# A nanobody against steroid delta-isomerase

The target is steroid delta-isomerase from Bacteroidota.

Target sequence: MAQESIETIAEKLAQEQLDAYNNRDADAFILPYAENVKVFNFPDQLLYEGRDEMYGLYGRMFSRTPDLHCKLVNRIVLGNTVIDQEEVTIRKEEPPMRAIAIYKIIDGKIAEVYFIRED

Starting nanobody, numbered sequentially rather than by an antibody scheme: EVQLVESGGGLVQAGDSLRLSCTASGRLSSKYVVAWFRQAPGKEREFVSVIYLSNGDTDYADSVRGRFSISADSAKNTVYLQMNSLKPEDTAVYYCAVARKGYGLLPELVEIYTHWGQGTQVTVSS

Computed backbone of the complex, before any changes:
């Protein structure tokens, strides 16, 4: 039997939510996240917490942004941490927003997210 | 630095309309989103509406959708909230706030807004 490494599990969860994001599928989007997930602006400004809160926020965002697409530019995986460098298209006619998302995996779920966004 | 001043609040009766204005001291360029929030006594600030200055897109809280309309006049550096069919539960202090558009994907989050006005009182009597 093959036992997945923590890094393989972490990257799989990060990829699953990214794929759901790019399909604007809120039901699929929340599945990799812990029920009590905490989401921050880096380093420590809490933005919201809870998978139920995430579902409402992202459901509304997905419905208002039909051109939404997040391009993964680069990914770093170290232990239970995944760092994604992203370019997010919100409108086709505008330049993408550049961002970093940091995911911490605890007990097989994404438990913490930290965002760095370009001014 | 952007400074925001709200105006247009007042005392009205149920069914009336009011228009709130939010005038900025600095230029409201396309890199900003502007939102209205409100806070009733004993309650937390709640999202009312947002306008994305880059493309004019708008969104609304469900409690006000169809009754309130947000708009912007870039020449006057002003964002408006037209409030129609007012109800007693709309009674609150109304605040305008700005954020950079990169943070505006989740406009309901109070924490993304860096500049806030002082607020204007709207009171709707039954």
């Amino acid at each position: 039997m093959a036992q997945e490494s923590i890094e393989t599990i972490a990257e799989k969860l990060a990829q699953e939510q990214l794929d759901a994001y790019n399909n604007r599928d809120a039901d699929a989007f929340i599945l990799p996240y812990a029920e009590n997930v905490k989401v921050f602006n880096f380093p420590d400004q809490l933005l919201y917490e809870g998978r139920d809160e995430m579902y409402g926020l992202y459901g509304r965002m997905f419905s208002r942004t039909p051109d939404l697409h997040c391009k993964l530019v680069n990914r770093i995986v170290l232990g239970n941490t995944v760092i994604d460098q992203e370019e997010v298209t919100i409108r086709k006619e505008e330049p993408p927003m550049r961002a970093i998302a940091i995911y911490k995996i605890i007990d097989g779920k994404i438990a913490e997210v930290y965002f760095i966004r370009e001014d | 630095e952007v400074q925001l001043v709200e105006s247009g609040g007042g005392l009205v009766q149920a069914g009336d309309s009011l228009r709130l204005s939010c005038t900025a001291s600095g230029r409201l360029s396309s890199k900003y989103v502007v939102a209205w929030f409100r806070q009733a006594p004993g309650k937390e600030r709640e999202f009312v509406s947002v306008i994305y200055l880059s493309n004019g897109d708008t969104d609304y809280a469900d409690s006000v959708r169809g009754r309130f309309s947000i708009s912007a006049d870039s020449a006057k550096n002003t964002v408006y909230l037209q409030m129609n069919s007012l109800k007693p539960e709309d009674t609150a202090v109304y605040y305008c706030a700005v954020a950079r558009k990169g943070y505006g994907l989740l406009p309901e989050l109070v924490e993304i807004y860096t500049h806030w006005g002082q607020g204007t009182q709207v009171t709707v009597s039954s």

All structures and binding effects here are model predictions, and experiments might show something different.

## CDR3 and the hydrophobic surface

The first variant, Y103F/L106P, changed two CDR3 residues of the starting design, which served as the baseline. Y103 had packed against target R117, and L106 against target L57, Y58 and M61. The predicted effect was strongly negative, and no reliable binding pose emerged. Phenylalanine lacks tyrosine's hydroxyl, while proline shortens the side chain and restricts the backbone; either could have contributed.

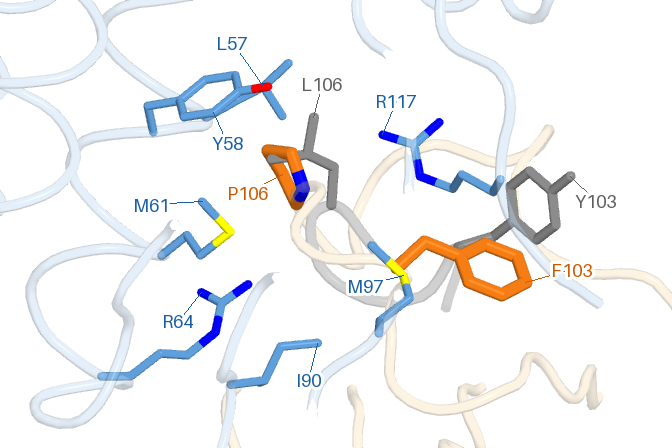
Y103F/L106P near target L57, Y58, M61 and R117, with old side chains in gray, new ones in orange and target residues in blue. Each close-up shows one of several predicted models, with close polar atoms joined by dashes; the discussion ignores those that don't recur across predictions.

Y103S/L106V altered the same contacts with target R117 and the L57/Y58/M61 patch. This variant was predicted to bind far worse, and its placement was uncertain. Serine removes the ring, and valine, although hydrophobic, may not reach as far into the patch as leucine.

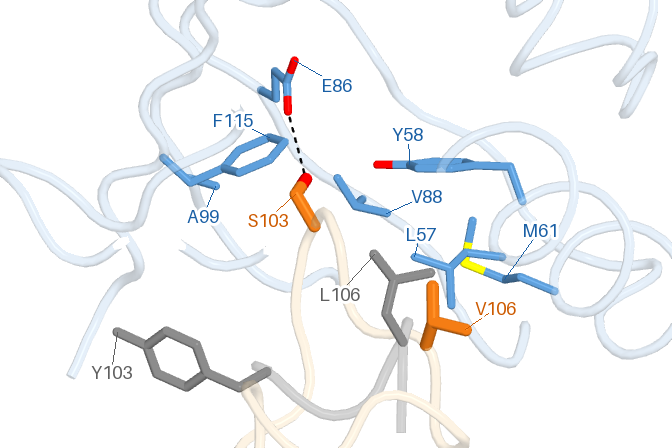
Y103S/L106V with target L57, Y58, M61 and F115.

Y103H/L109R paired another replacement of the tyrosine with a mutation of L109, which rested on target Y48 and L57. It was expected to be a much weaker binder. No dependable complex was obtained, but a charged arginine plausibly suited that hydrophobic surface poorly, and histidine offered a smaller ring to target R117.

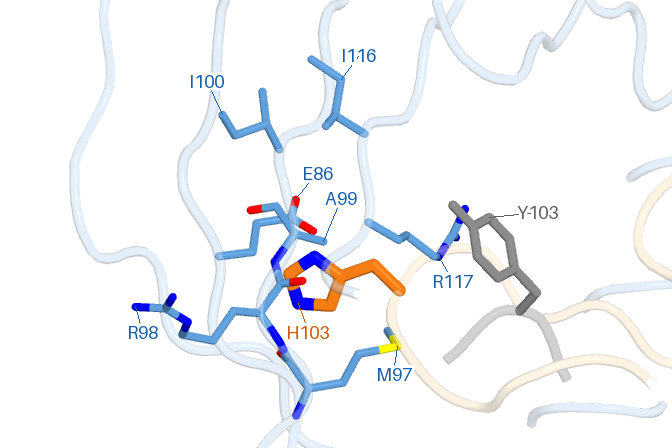
Y103H, overlaid on the baseline pose, near target M97, A99 and R117.

Y103N/L106D put polar side chains where the binder had touched target R117, L57, Y58 and M61. The pair was predicted to be highly deleterious, again without a settled pose. Burying aspartate against nonpolar side chains is usually costly, although the loss of the tyrosine ring may also have mattered.

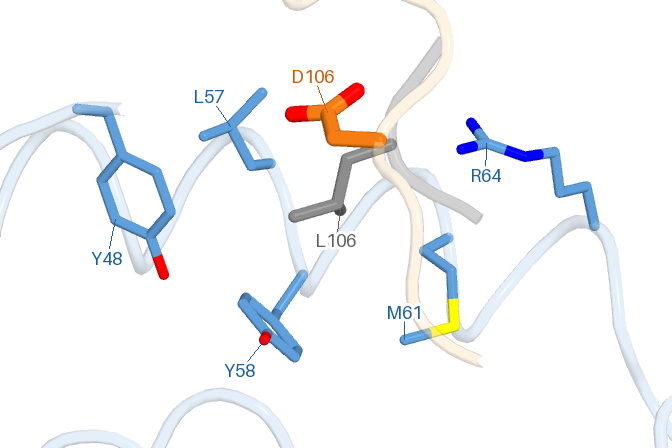
L106D, overlaid on the baseline pose, near target L57, Y58 and M61.

## CDR3 and the polar margins

R100E/G102N changed two residues with only marginal contacts: R100 grazed target D119, and G102 grazed target M97 and R117. The mutations were predicted to be about neutral, so the baseline stayed. E100 made no consistent contact, N102 packed against target M97, and binder Y103 gained a hydrogen bond to target D119. These gains may have been minor, or offset by placing a glutamate near the target's acidic end.

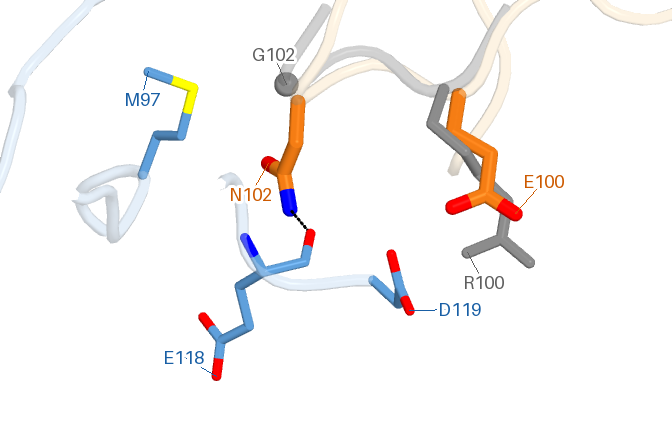
R100E/G102N with target M97, E118 and D119.

In G104T/E108D, the glycine had only brushed target R64, whereas the glutamate had packed on target L57 and formed salt bridges with target R60 and R64. The predicted effect was strongly negative, with no trustworthy pose. Aspartate keeps the charge but has less reach, and threonine may not tolerate the backbone shape that glycine allowed.

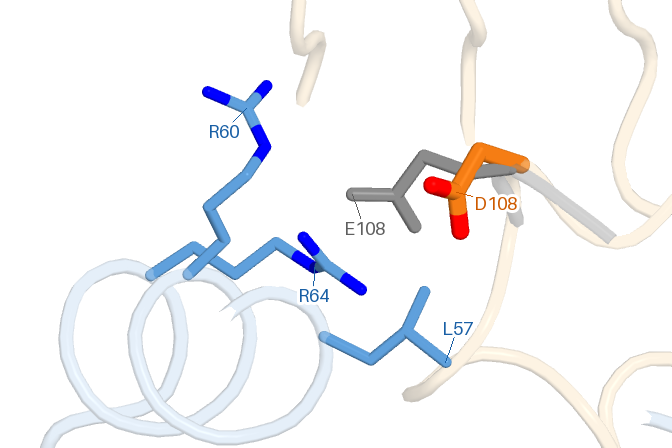
E108D, overlaid on the baseline pose, with target L57, R60 and R64.

G102Y/E111N combined a mutation of the glycine near target M97 and R117 with one at E111, whose backbone hydrogen-bonded to target Q45. It was predicted to bind better and became the baseline. Y102 packed on target M97, while N111 kept the Q45 bond and added one to the backbone of target L46. Binder L109 also gained contact with target L47. Asparagine's amide can both donate and accept hydrogen bonds, which may suit this strand, but its contribution could not be separated from the tyrosine's.

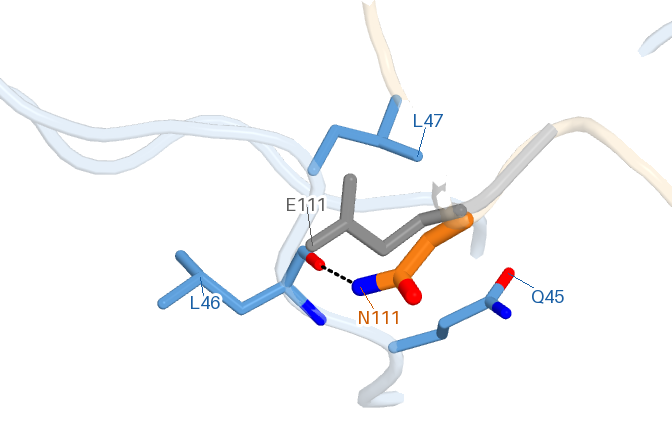
E111N beside target Q45, L46 and L47.

Y102R/P107F replaced the new tyrosine on target M97 and a proline that lay against target R64. The variant was expected to be a stronger binder, and both mutations were carried forward. R102 packed against target E118 and D119, forming a salt bridge with the latter. F107 stayed on target R64, where its ring could offer a cation–π interaction, and binder E108 gained packing on target R60. Meanwhile, CDR2 residues S54, N55 and D59 lost their interactions with target E94, R91 and R64, respectively, suggesting that these were dispensable here.

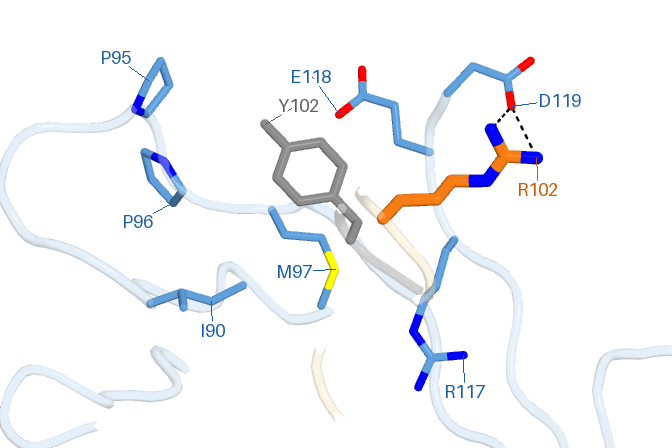
Y102R near target M97, R117, E118 and D119.

R102N/L109I then changed the arginine paired with target D119 and the leucine on target Y48 and L57. The predicted effect was positive, making this variant the baseline. N102 packed on target M97 and hydrogen-bonded to the backbone of target E118. I109 contacted target L47, Y48 and L57, perhaps fitting that surface better through its different branching. The salt bridge from position 102 was evidently not essential, although neither mutation was tested alone.

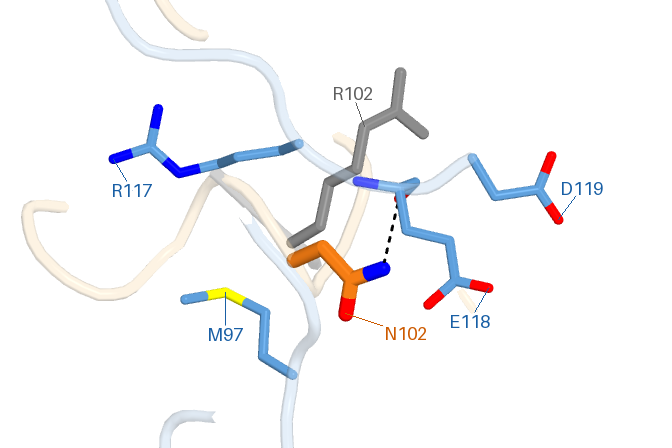
R102N with target M97, R117, E118 and D119.

## CDR2 and the middle of CDR3

N55S/L106M changed a CDR2 residue that now only skimmed target R91 and E94, together with the leucine on target L57, Y58 and M61. It was predicted to bind much worse. S55 remained marginal, and M106 retained just a glancing contact with target Y58. Binder D59 regained its salt bridge to target R64, but the lost hydrophobic packing probably outweighed it. Flexible, unbranched methionine seemed a poor substitute for leucine here.

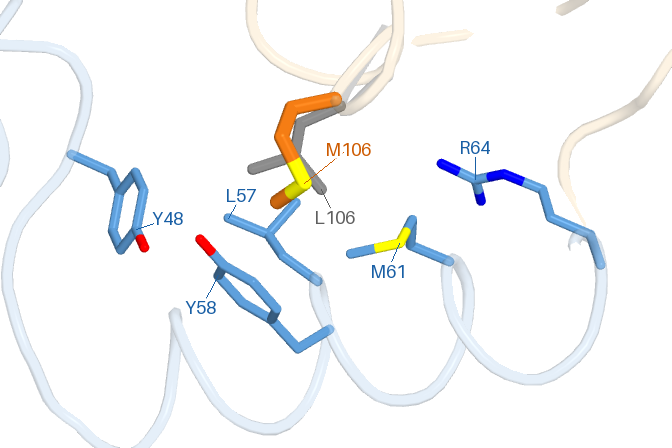
L106M near target L57, Y58 and M61.

N102S/L105V shortened the asparagine at target M97 and E118, and a leucine that packed on target M61 and I90 while its backbone bonded to target R64. The prediction was for a large negative effect. S102 kept the E118 bond but left M97. V105 kept the leucine's contacts and added M97, while binder D57 and N111 gained packing on target R91 and L47, respectively. These contacts did not explain so large a loss, though valine may have filled the space less well.

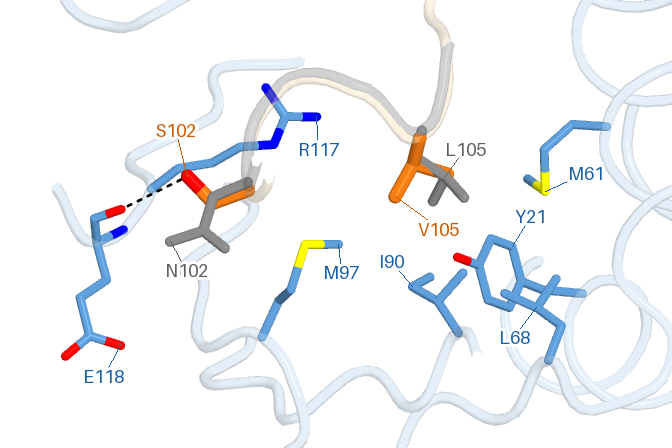
N102S/L105V with target M61, I90, M97 and E118.

N55D/K101R altered the asparagine near target R91 and E94 and the lysine that formed a salt bridge with E94. This was expected to be a far weaker binder. R101 preserved that bridge, D55 formed one with target R91, and binder D59 paired with target R64. However, D55 also sat close to the negatively charged E94, and binder L106 lost contact with target L57. Repulsion and poorer packing may have cost more than the new salt bridges supplied.

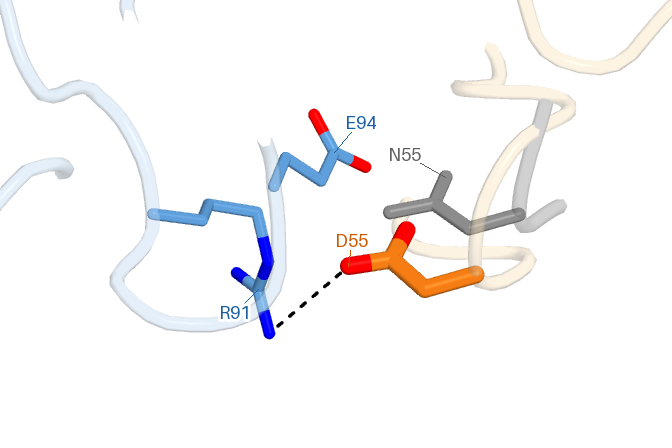
N55D with target R91 and E94.

## Contacts along the target's strands and helix

N102R/Y103W enlarged the asparagine at target M97 and E118 and the tyrosine that now packed on target N41 and R117. The pair was predicted to be deleterious. R102 touched target R117 and formed a salt bridge with D119, while W103 and binder N111 gained contacts with target L47. Elsewhere, binder K101 lost its bridge to target E94, and L106 lost target L57 and Y58. Since R102 had appeared in an improved design, the tryptophan or the combined bulk may have shifted the loop.

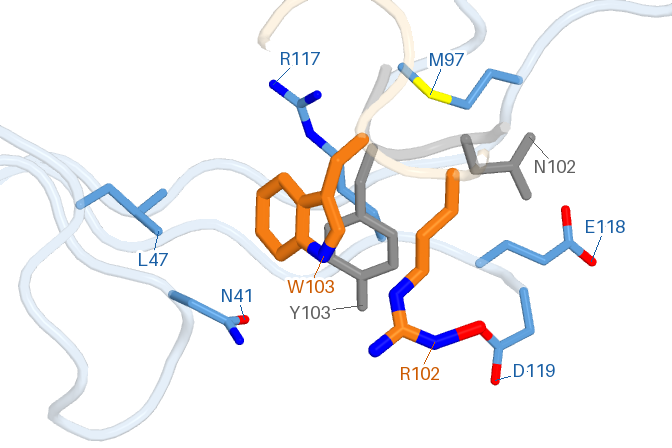
N102R/Y103W with target N41, L47, R117 and D119.

S54D/I109A changed a CDR2 serine on the fringe of target E94 and the isoleucine spanning target L47, Y48 and L57. The variant was predicted to bind worse. D54 placed a negative charge near E94, and A109 reached only L57. Binder N102 and E108 lost packing on target M97 and L57, respectively. A hydrogen bond from binder Y103 to target N41 and packing of N111 on target L47 apparently did not make up for the repulsion and reduced hydrophobic coverage.

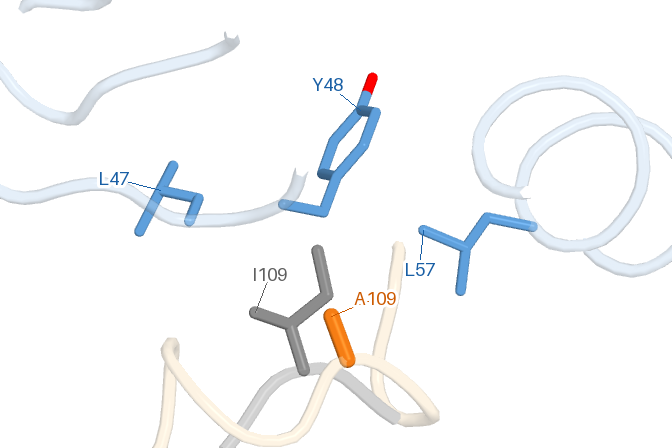
I109A with target L47, Y48 and L57.

I109F/N111S changed the same isoleucine and the asparagine that hydrogen-bonded to target Q45 and L46. The predicted effect was strongly negative, and the binder could not be placed reliably. Phenylalanine may have been too bulky for the site, and serine too short to reach the backbone of target L46.

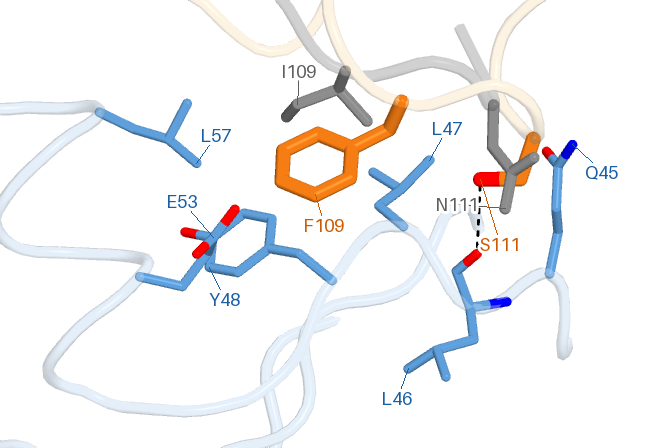
I109F/N111S near target Q45, L46, L47, Y48 and L57.

L105K/L106S replaced the adjacent leucines that together covered target L57, Y58, M61 and I90. A much weaker binder was predicted, with no credible pose. A charged lysine and a small polar serine would probably leave this hydrophobic surface poorly matched.

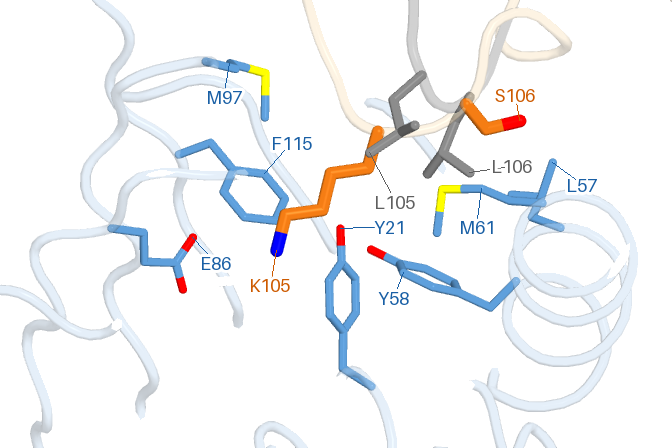
L105K/L106S near target Y21, L57, Y58 and M61.

## What this target wants from a binder

The best design was the baseline established by R102N/L109I. It differed from the start by G102N/P107F/L109I/E111N and was predicted to bind far better, with a confidently modelled interface carried by CDR3.

Final sequence: EVQLVESGGGLVQAGDSLRLSCTASGRLSSKYVVAWFRQAPGKEREFVSVIYLSNGDTDYADSVRGRFSISADSAKNTVYLQMNSLKPEDTAVYYCAVARKNYGLLFEIVNIYTHWGQGTQVTVSS

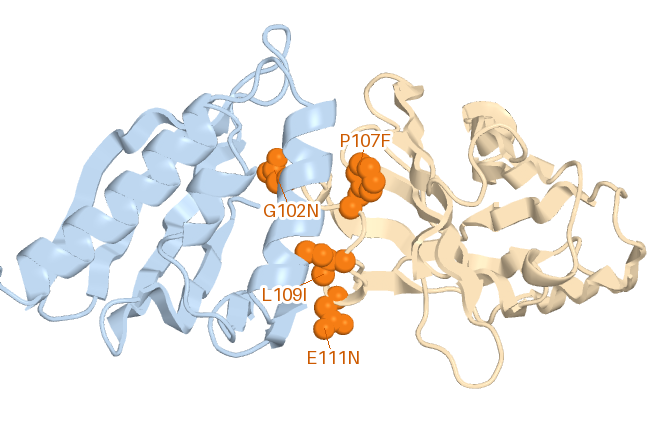
The final complex, with the target in pale blue, the binder in pale orange and side chains that differ from the start as orange spheres.

The predictions favored well-fitted aliphatic side chains at the center: binder L105 on target M61 and I90, L106 on target L57, Y58 and M61, and I109 on target L47, Y48 and L57. Beside them, they favored aromatic rings, with binder Y103 against target N41 and R117, and F107 against target R64. Because mutations came in pairs, these preferences are inferences.

At the margins, the favored design used asparagines at binder positions 102 and 111 to hydrogen-bond to the backbone of target E118 and L46, although position 102 also accommodated tyrosine and arginine. Binder R100, K101 and E108 supplied complementary charges for target D119, E94 and R60, respectively.

The predictions argued against shrinking or charging the central aliphatic residues, replacing binder Y103, or placing acidic CDR2 residues near target E94. Even conservative replacements of binder L105 or L106 appeared only in variants predicted to bind far worse, and extra salt bridges did not rescue variants in which L106 lost packing.